The binder covers a patch of loops on a DUF192 domain-containing protein from Chloroflexota, bordered by strand residues and an acidic stretch of helix.

Target: MVRVGSLDFPVETAVKADDRIRGLSGRASLDAGTGMLFIFEKAERLRFWMREMEIPLDMVWISEDCRVVDVSENVPFPDPETSLEDLPRYAPESPAKYVLEINGGEAADLGLGVGDEVEFLNAIAGRFDC

Starting antibody Fv: VH: DVQLQESGPSLVKPSQTLSLTCSVTGDSISNDRWSWIRKFPGNRLEYMGYVYNPRSKKYNPSLKSRISITRDTSKNQYYLDLNSVTTEDTATYYCANYRGFYWGQGTLVTVSA VL: DIVLTQSPATLSVTPGNSVSLSCRASQSVLQFFHWYQQKSHESPRLLIKYILRRASGIPSRFRGRGRGTRFRLSINSVETEDFGMYFCQQLFGGSSTFGGGTKLEIK

Co-folded model of the target and the binder:
């Protein structure tokens, strides 16, 4: 469970490099109100893509201080014919240690934005720095 | 301005397939999840399901064996097919986007011998 | 299945007075909860999205609140155009259900 401000999202976690690379690729859908939390060892200017995605996503970039530092809203999924080297890359304005991926448009609908405090709950409580 | 309009028959015989079309204007149907909802006599609403793309659909479990929701992006339309109807399927049928921001006018379908 | 139970089934009010409608979910739906108004011969109209956010064009006399399994819609100083049916909806996890409705009628 990831809490952003007053909002709670059930998540799958991607901690290992292979899981982070795979992410949500090849999924035909992501259940409304759920997401994937990507967990990195240190904060940096991460670069994400929409490789093999079939749905649009919001990328919520979270600092090591457990605050939203950027939101990439309604990121489109690529044309299936786009080569790996031609895929757009997405990055936050500031270094991030975590990324929460949710359905495209949900961040705006819910009023989720930069500066919101982030807390990890339940199965991930106390396992990482949020 | 996104607008939705239902079309199809107003009368269907029992055991037949109910087929409805929703025409969408003002946005591409590729950009959202699109739902069917029905309102029974007595003001009860039932969520029937949605389609996003051919591999991304979700149906009400009570209808799962009878329902199909499909789309045609070239016509900017999506469709409801409900098989083996009975008089209990008599309702006003609405198309709407999943988030409920846009609704059609609704179309009354009566199932009667 | 997440069951939504609305109460009361009917609520009679004199215009100018305030009312509160209830919706209870059989399990938590987090923030994935909407309120709709439906007048006779009209499509449902989204009033409140995600528990507390008014939809575009909705007057400030409509207010939502709640958490998890318990939700309320308040209408301050009811106006004559407010009479009709009110429905709650949950849309958690891509599966959606509606409540049975509350009829708001003139006293």
């Amino acid at each position: 469970m990831v809490r952003v401000g007053s909002l709670d999202f059930p998540v799958e976690t991607a901690v290992k490099a292979d899981d982070r690379i795979r992410g949500l690729s090849g999924r035909a859908s992501l259940d409304a109100g759920t997401g994937m939390l990507f967990i990195f060892e240190k904060a940096e200017r991460l670069r994400f893509w929409m490789r093999e995605m079939e749905i649009p996503l919001d990328m919520v970039w979270i600092s090591e201080d457990c605050r939203v530092v950027d939101v990439s809203e309604n990121v489109p999924f690529p044309d299936p014919e786009t080569s790996l080297e031609d895929l757009p890359r997405y990055a936050p304005e500031s270094p991030a240690k975590y990324v929460l991926e949710i359905n495209g448009g949900e961040a705006a609908d819910l009023g989720l934005g930069v500066g919101d405090e982030v807390e990890f709950l339940n199965a991930i409580a106390g396992r990482f720095d949020c | 301005d996104v607008q939705l309009q239902e079309s199809g028959p107003s009368l269907v015989k029992p055991s037949q397939t109910l087929s409805l079309t929703c025409s969408v204007t003002g946005d591409s149907i590729s950009n959202d999840r699109w739902s069917w909802i029905r309102k029974f006599p007595g003001n009860r609403l039932e969520y029937m399901g949605y389609v996003y793309n051919p591999r991304s659909k979700k149906y009400n479990p009570s209808l799962k064996s009878r329902i199909s929701i499909t789309r045609d992006t070239s016509k900017n339309q999506y469709y409801l097919d409900l098989n083996s109807v009975t008089t209990e399927d008599t309702a006003t049928y609405y198309c709407a986007n999943y988030r409920g921001f846009y609704w059609g006018q609704g179309t009354l379908v009566t199932v009667s011998a | 299945d997440i069951v939504l139970t609305q109460s009361p089934a009917t609520l009679s009010v004199t215009p100018g007075n305030s009312v509160s409608l209830s919706c209870r979910a059989s399990q938590s739906v987090l923030q994935f909860f909407h309120w709709y108004q439906q007048k006779s011969h009209e499509s449902p109209r989204l009033l409140i999205k995600y528990i507390l956010r008014r939809a575009s064009g909705i007057p400030s006399r409509f207010r939502g609140r709640g958490r998890g399994t318990r939700f309320r819609l308040s209408i301050n100083s009811v106006e004559t155009e407010d009479f009709g049916m009110y429905f709650c909806q949950q849309l958690f996890g891509g599966s959606s259900t509606f409540g049975g409705g509350t009829k708001l009628e003139i006293k």

The structures and binding outcomes here are all predictions, with no measurements behind them. Binder residues are marked VH or VL and numbered sequentially along each chain; unmarked residues are the target's. Each variant is compared with the baseline, the best design so far.

## Variant 1

Problem: Is VH R33->Y + VH S56->N + VL L30->F + VL L91->Q likely to strengthen binding?

Solution: Yes, the predicted gain is large, and all four swaps enter the baseline. VH N56 keeps serine's contact with A28, adds a hydrogen bond to its backbone and reaches S29. VL F30 lies against D8 and P10, as leucine did. VH Y33 gives up arginine's hydrogen bond to N103, while VL position 91 still only grazes A32. Nearby, VL F92 gains G33 and T34. No single swap can be credited.

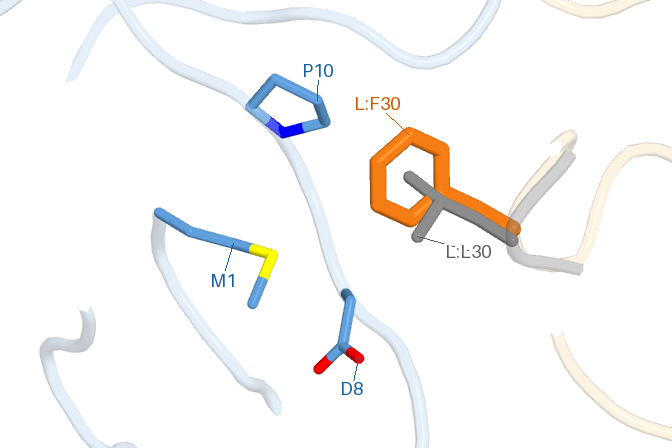
VL L30->F beside M1, D8 and P10, with the old side chain gray, the new one orange and target residues blue. Dashes in these pictures mark polar contacts in a single prediction; the description keeps to bonds found in a majority of the models.

## Variant 2

Problem: Which direction does the predicted affinity move with VL G94->K?

Solution: Upward, and the lysine is carried forward. Glycine made no lasting contact from this CDR-L3 position, whereas lysine rests against D31 and forms a salt bridge with it. VH K58 loses its own bridge to D31, so the acid may simply be better served from VL.

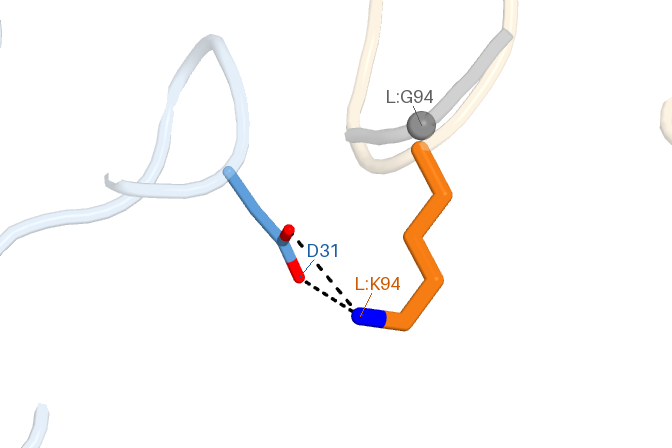
VL G94->K beside D31.

## Variant 3

Problem: With VL F32->M + VL Y50->F, would you expect a stronger or weaker binder?

Solution: Stronger, by prediction, and both swaps join the baseline. In CDR-L1, VL M32 keeps G33 and trades E106 and L110 for A32. In CDR-L2, VL F50 still covers D109 and L110 but lacks tyrosine's hydrogen bond to D109. Flexible methionine may fit the loop better, though the contacts do not clearly explain the gain.

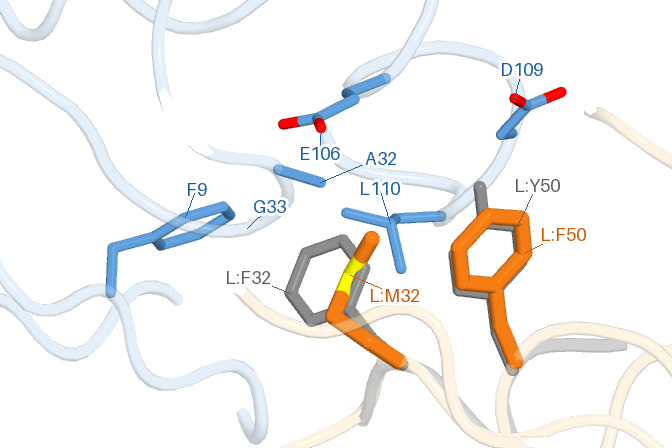
VL F32->M + VL Y50->F near A32, G33, E106, D109 and L110.

## Variant 4

Problem: Is VH Y98->F + VL F30->S + VL F92->G + VL G93->N likely to strengthen binding?

Solution: No, it probably weakens it greatly, and no reliable bound structure emerges. In the baseline, VL F30 covers M1, D8 and P10, and VL F92 covers P10, G33 and T34. Removing both rings plausibly strips away that packing, although the other two swaps may contribute.

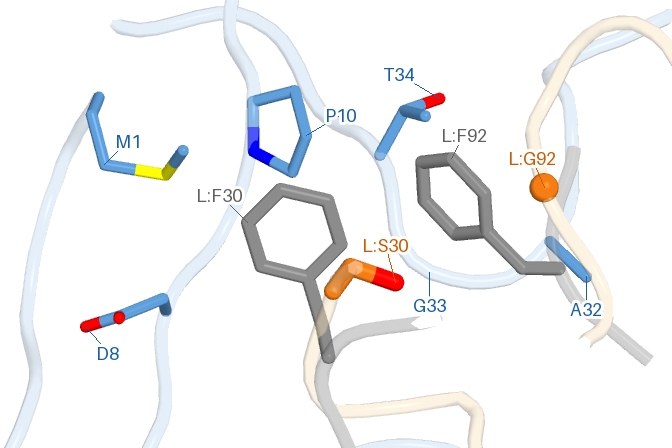
VL F30->S + VL F92->G near M1, D8, P10, G33 and T34.

## Variant 5

Problem: Where does the computed affinity go with VL F30->L + VL K94->G?

Solution: Downward, so the baseline stands. Both swaps restore starting residues. Leucine keeps D8 and P10 but misses M1, and glycine cannot pair with D31, which returns to VH K58. This agrees with the earlier gain from lysine, but leaves leucine's share unknown.

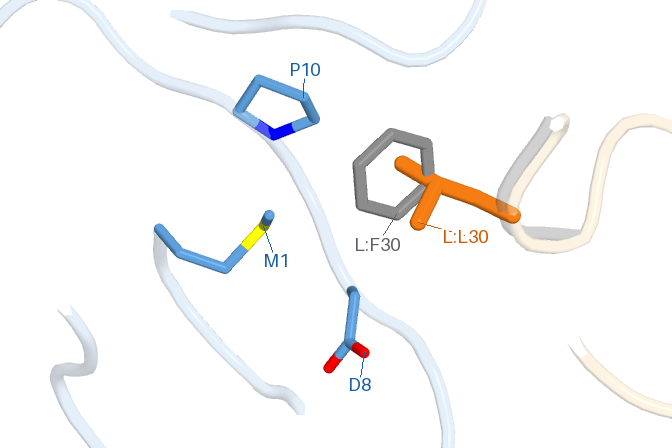
VL F30->L beside M1, D8 and P10.

## Variant 6

Problem: Would you call VL F30->W + VL F92->E a stronger or weaker binder in the model?

Solution: Much weaker, with no dependable placement on the target. Both original rings touch P10. Tryptophan may be too bulky there, and glutamate puts a charge where a nonpolar ring sat. Either could be responsible.

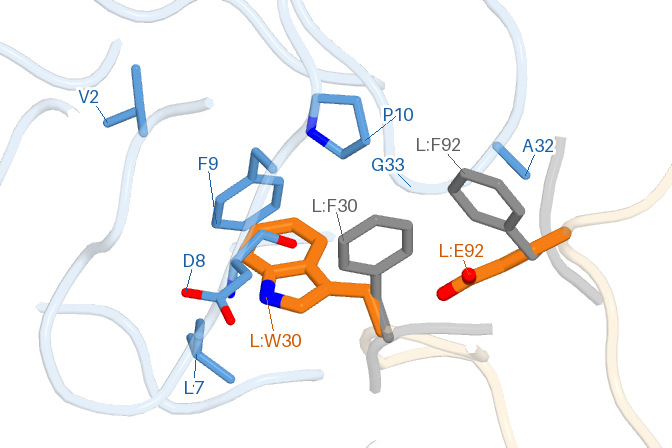
VL F30->W + VL F92->E laid onto the baseline pose, near D8, P10, A32 and G33.

## Variant 7

Problem: Is VL G93->E likely to strengthen binding?

Solution: No, it probably weakens it. The backbone hydrogen bond to A32 survives, but the new carboxylate sits against D31, and VL K94 loses its salt bridge there. Repulsion between the two acids is a likely cause.

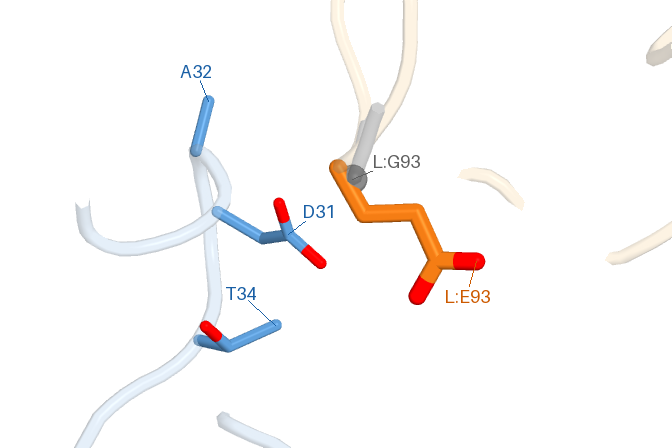
VL G93->E near D31, A32 and T34.

## Variant 8

Problem: Which way does the predicted affinity move with VL F92->L?

Solution: Downward. Phenylalanine spans P10, G33 and T34, while leucine merely brushes A32. The bridge from VL K94 to D31 and the hydrogen bond from VH K58 to S29 also disappear, suggesting that the ring helps seat the surrounding loops.

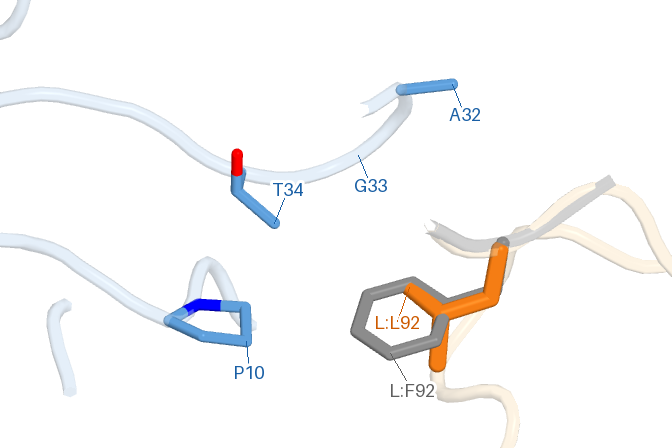
VL F92->L near P10, A32, G33 and T34.

## Variant 9

Problem: If VL F50->R were made, would you expect stronger or weaker binding?

Solution: Much weaker, the prediction says. Arginine keeps contact with D109 and L110 and adds a salt bridge to D109, as does VL K49. The contacts alone do not explain the drop. Perhaps L110 prefers a nonpolar ring, or positive charge becomes crowded beside VL K49 and VL R53.

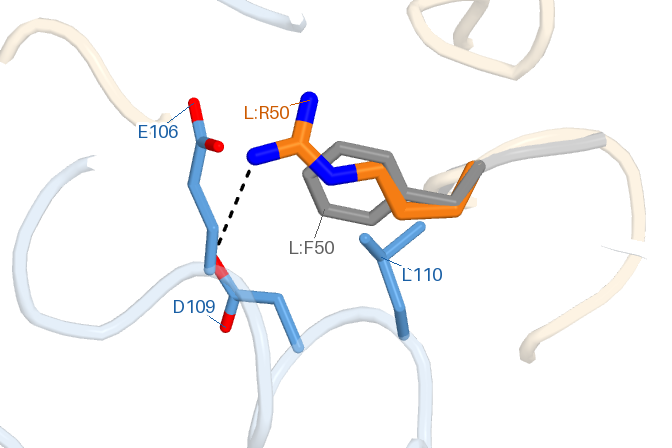
VL F50->R near E106, D109 and L110.

## Variant 10

Problem: Is VH Y98->H likely to strengthen binding?

Solution: No, it is probably neutral, and the baseline keeps tyrosine. This CDR-H3 residue only skims A32, and histidine makes no steady contact, so little seems to be at stake.

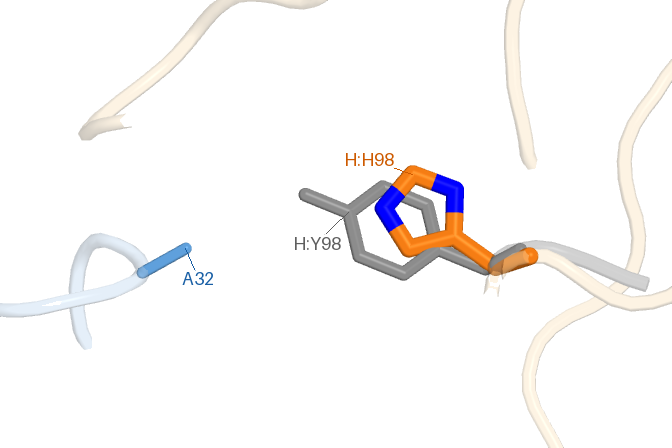
VH Y98->H beside A32.

## Variant 11

Problem: Which direction does the modelled affinity take with VH Y98->Q + VL F30->L + VL F50->Q + VL R53->K?

Solution: Sharply downward, and the binder's position becomes uncertain. In the baseline, VL F50 and VL R53 both lean on L110, and the arginine hydrogen bonds to the backbone of D109. Disturbing that pair while shrinking VL F30 may cost too much, but the effects cannot be separated.

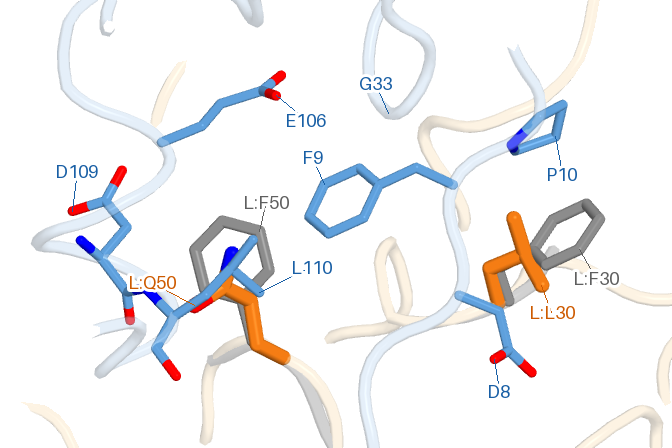
VL F30->L + VL F50->Q laid onto the baseline pose, near D8, P10, D109 and L110.

## Variant 12

Problem: Would you expect VL Q31->R + VL K94->H to bind more strongly or more weakly?

Solution: Far more weakly, by prediction, with no trustworthy complex. VL Q31 fits against L7 and L110 and hydrogen bonds to the backbone of D8, a spot that may not accommodate arginine. Histidine, shorter than lysine and mostly uncharged, is probably a poorer partner for D31.

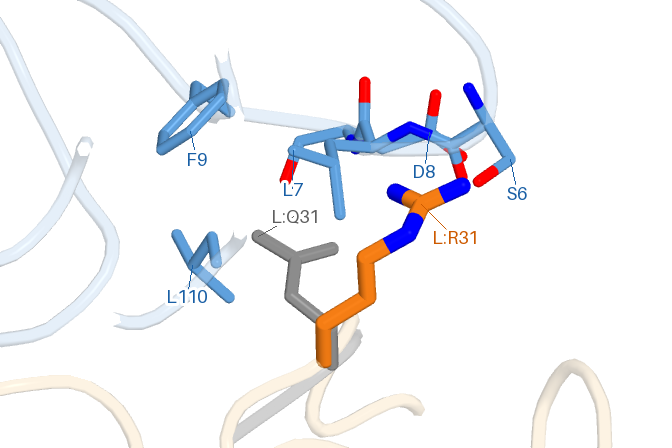
VL Q31->R laid onto the baseline pose, near L7, D8 and L110.

## Variant 13

Problem: Is VH Y52->W + VH N56->T + VL R53->L + VL G93->A likely to strengthen binding?

Solution: No, it probably weakens it a great deal. VH W52 settles more closely on P56 and F77, and VL A93 adds contact with D31. However, VH T56 retains only the hydrogen bond to A28, losing the packing on A28 and S29, and VL L53 loses both L110 and the backbone bond to D109. Together, the losses appear to outweigh the gains.

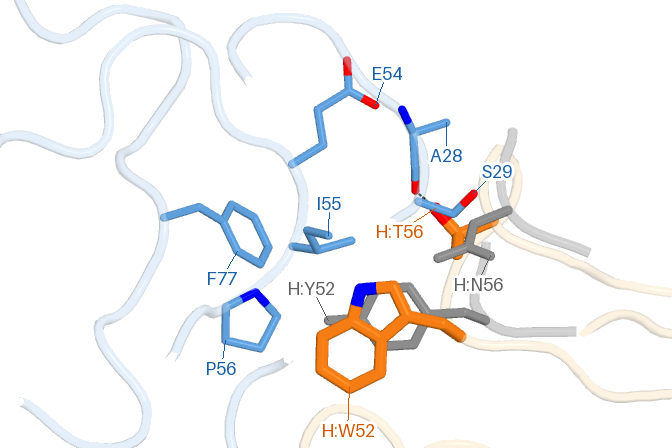
VH N56->T + VH Y52->W near A28, S29, P56 and F77.

## Variant 14

Problem: Which direction does the predicted affinity move with VL F92->I?

Solution: Steeply downward. Isoleucine touches G33 but misses P10 and T34, and VL K94 again loses its bridge to D31. As with leucine, a branched nonpolar side chain seems unable to replace the broad, flat ring.

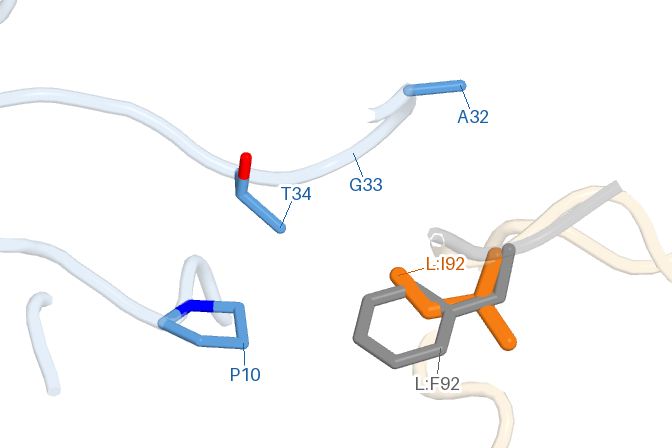
VL F92->I near P10, A32, G33 and T34.

## What the target wants

The best design is variant 3, which carries the swaps of the first three variants and is predicted to bind far better than the start.

Final design: VH: DVQLQESGPSLVKPSQTLSLTCSVTGDSISNDYWSWIRKFPGNRLEYMGYVYNPRNKKYNPSLKSRISITRDTSKNQYYLDLNSVTTEDTATYYCANYRGFYWGQGTLVTVSA VL: DIVLTQSPATLSVTPGNSVSLSCRASQSVFQMFHWYQQKSHESPRLLIKFILRRASGIPSRFRGRGRGTRFRLSINSVETEDFGMYFCQQQFGKSSTFGGGTKLEIK

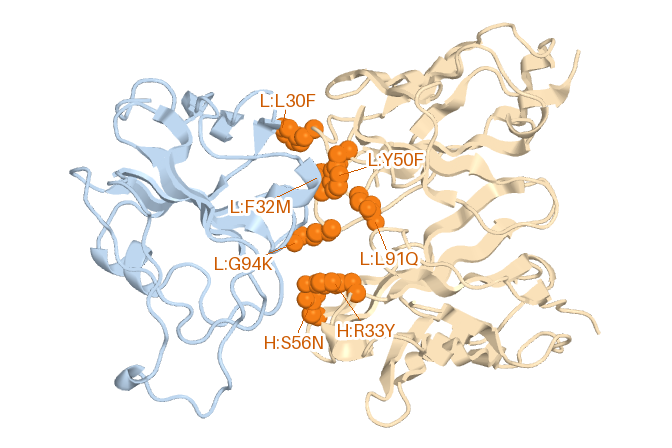
The final complex, with the target pale blue, the binder pale orange and side chains that differ from the start as orange spheres.

The predictions favor phenylalanine at VL 92 across P10, G33 and T34, lysine at VL 94 for D31, and glycine between them, its backbone bonded to A32. They also favor an uncharged ring at VL 50 over D109 and L110.

Other preferences rest on combined swaps and are less certain: VL F30 on P10, VL M32 on A32 and G33, and backbone hydrogen bonds from VL Q31, VL R53 and VH N56. Salt bridges from VH R55 to E54, VH R99 to D109 and VL R67 to D8 are present but untested.

The predictions argue against leucine or isoleucine at VL 92, an acid beside D31, and arginine at VL 50. Even on this acidic surface, an extra salt bridge does not guarantee better predicted binding.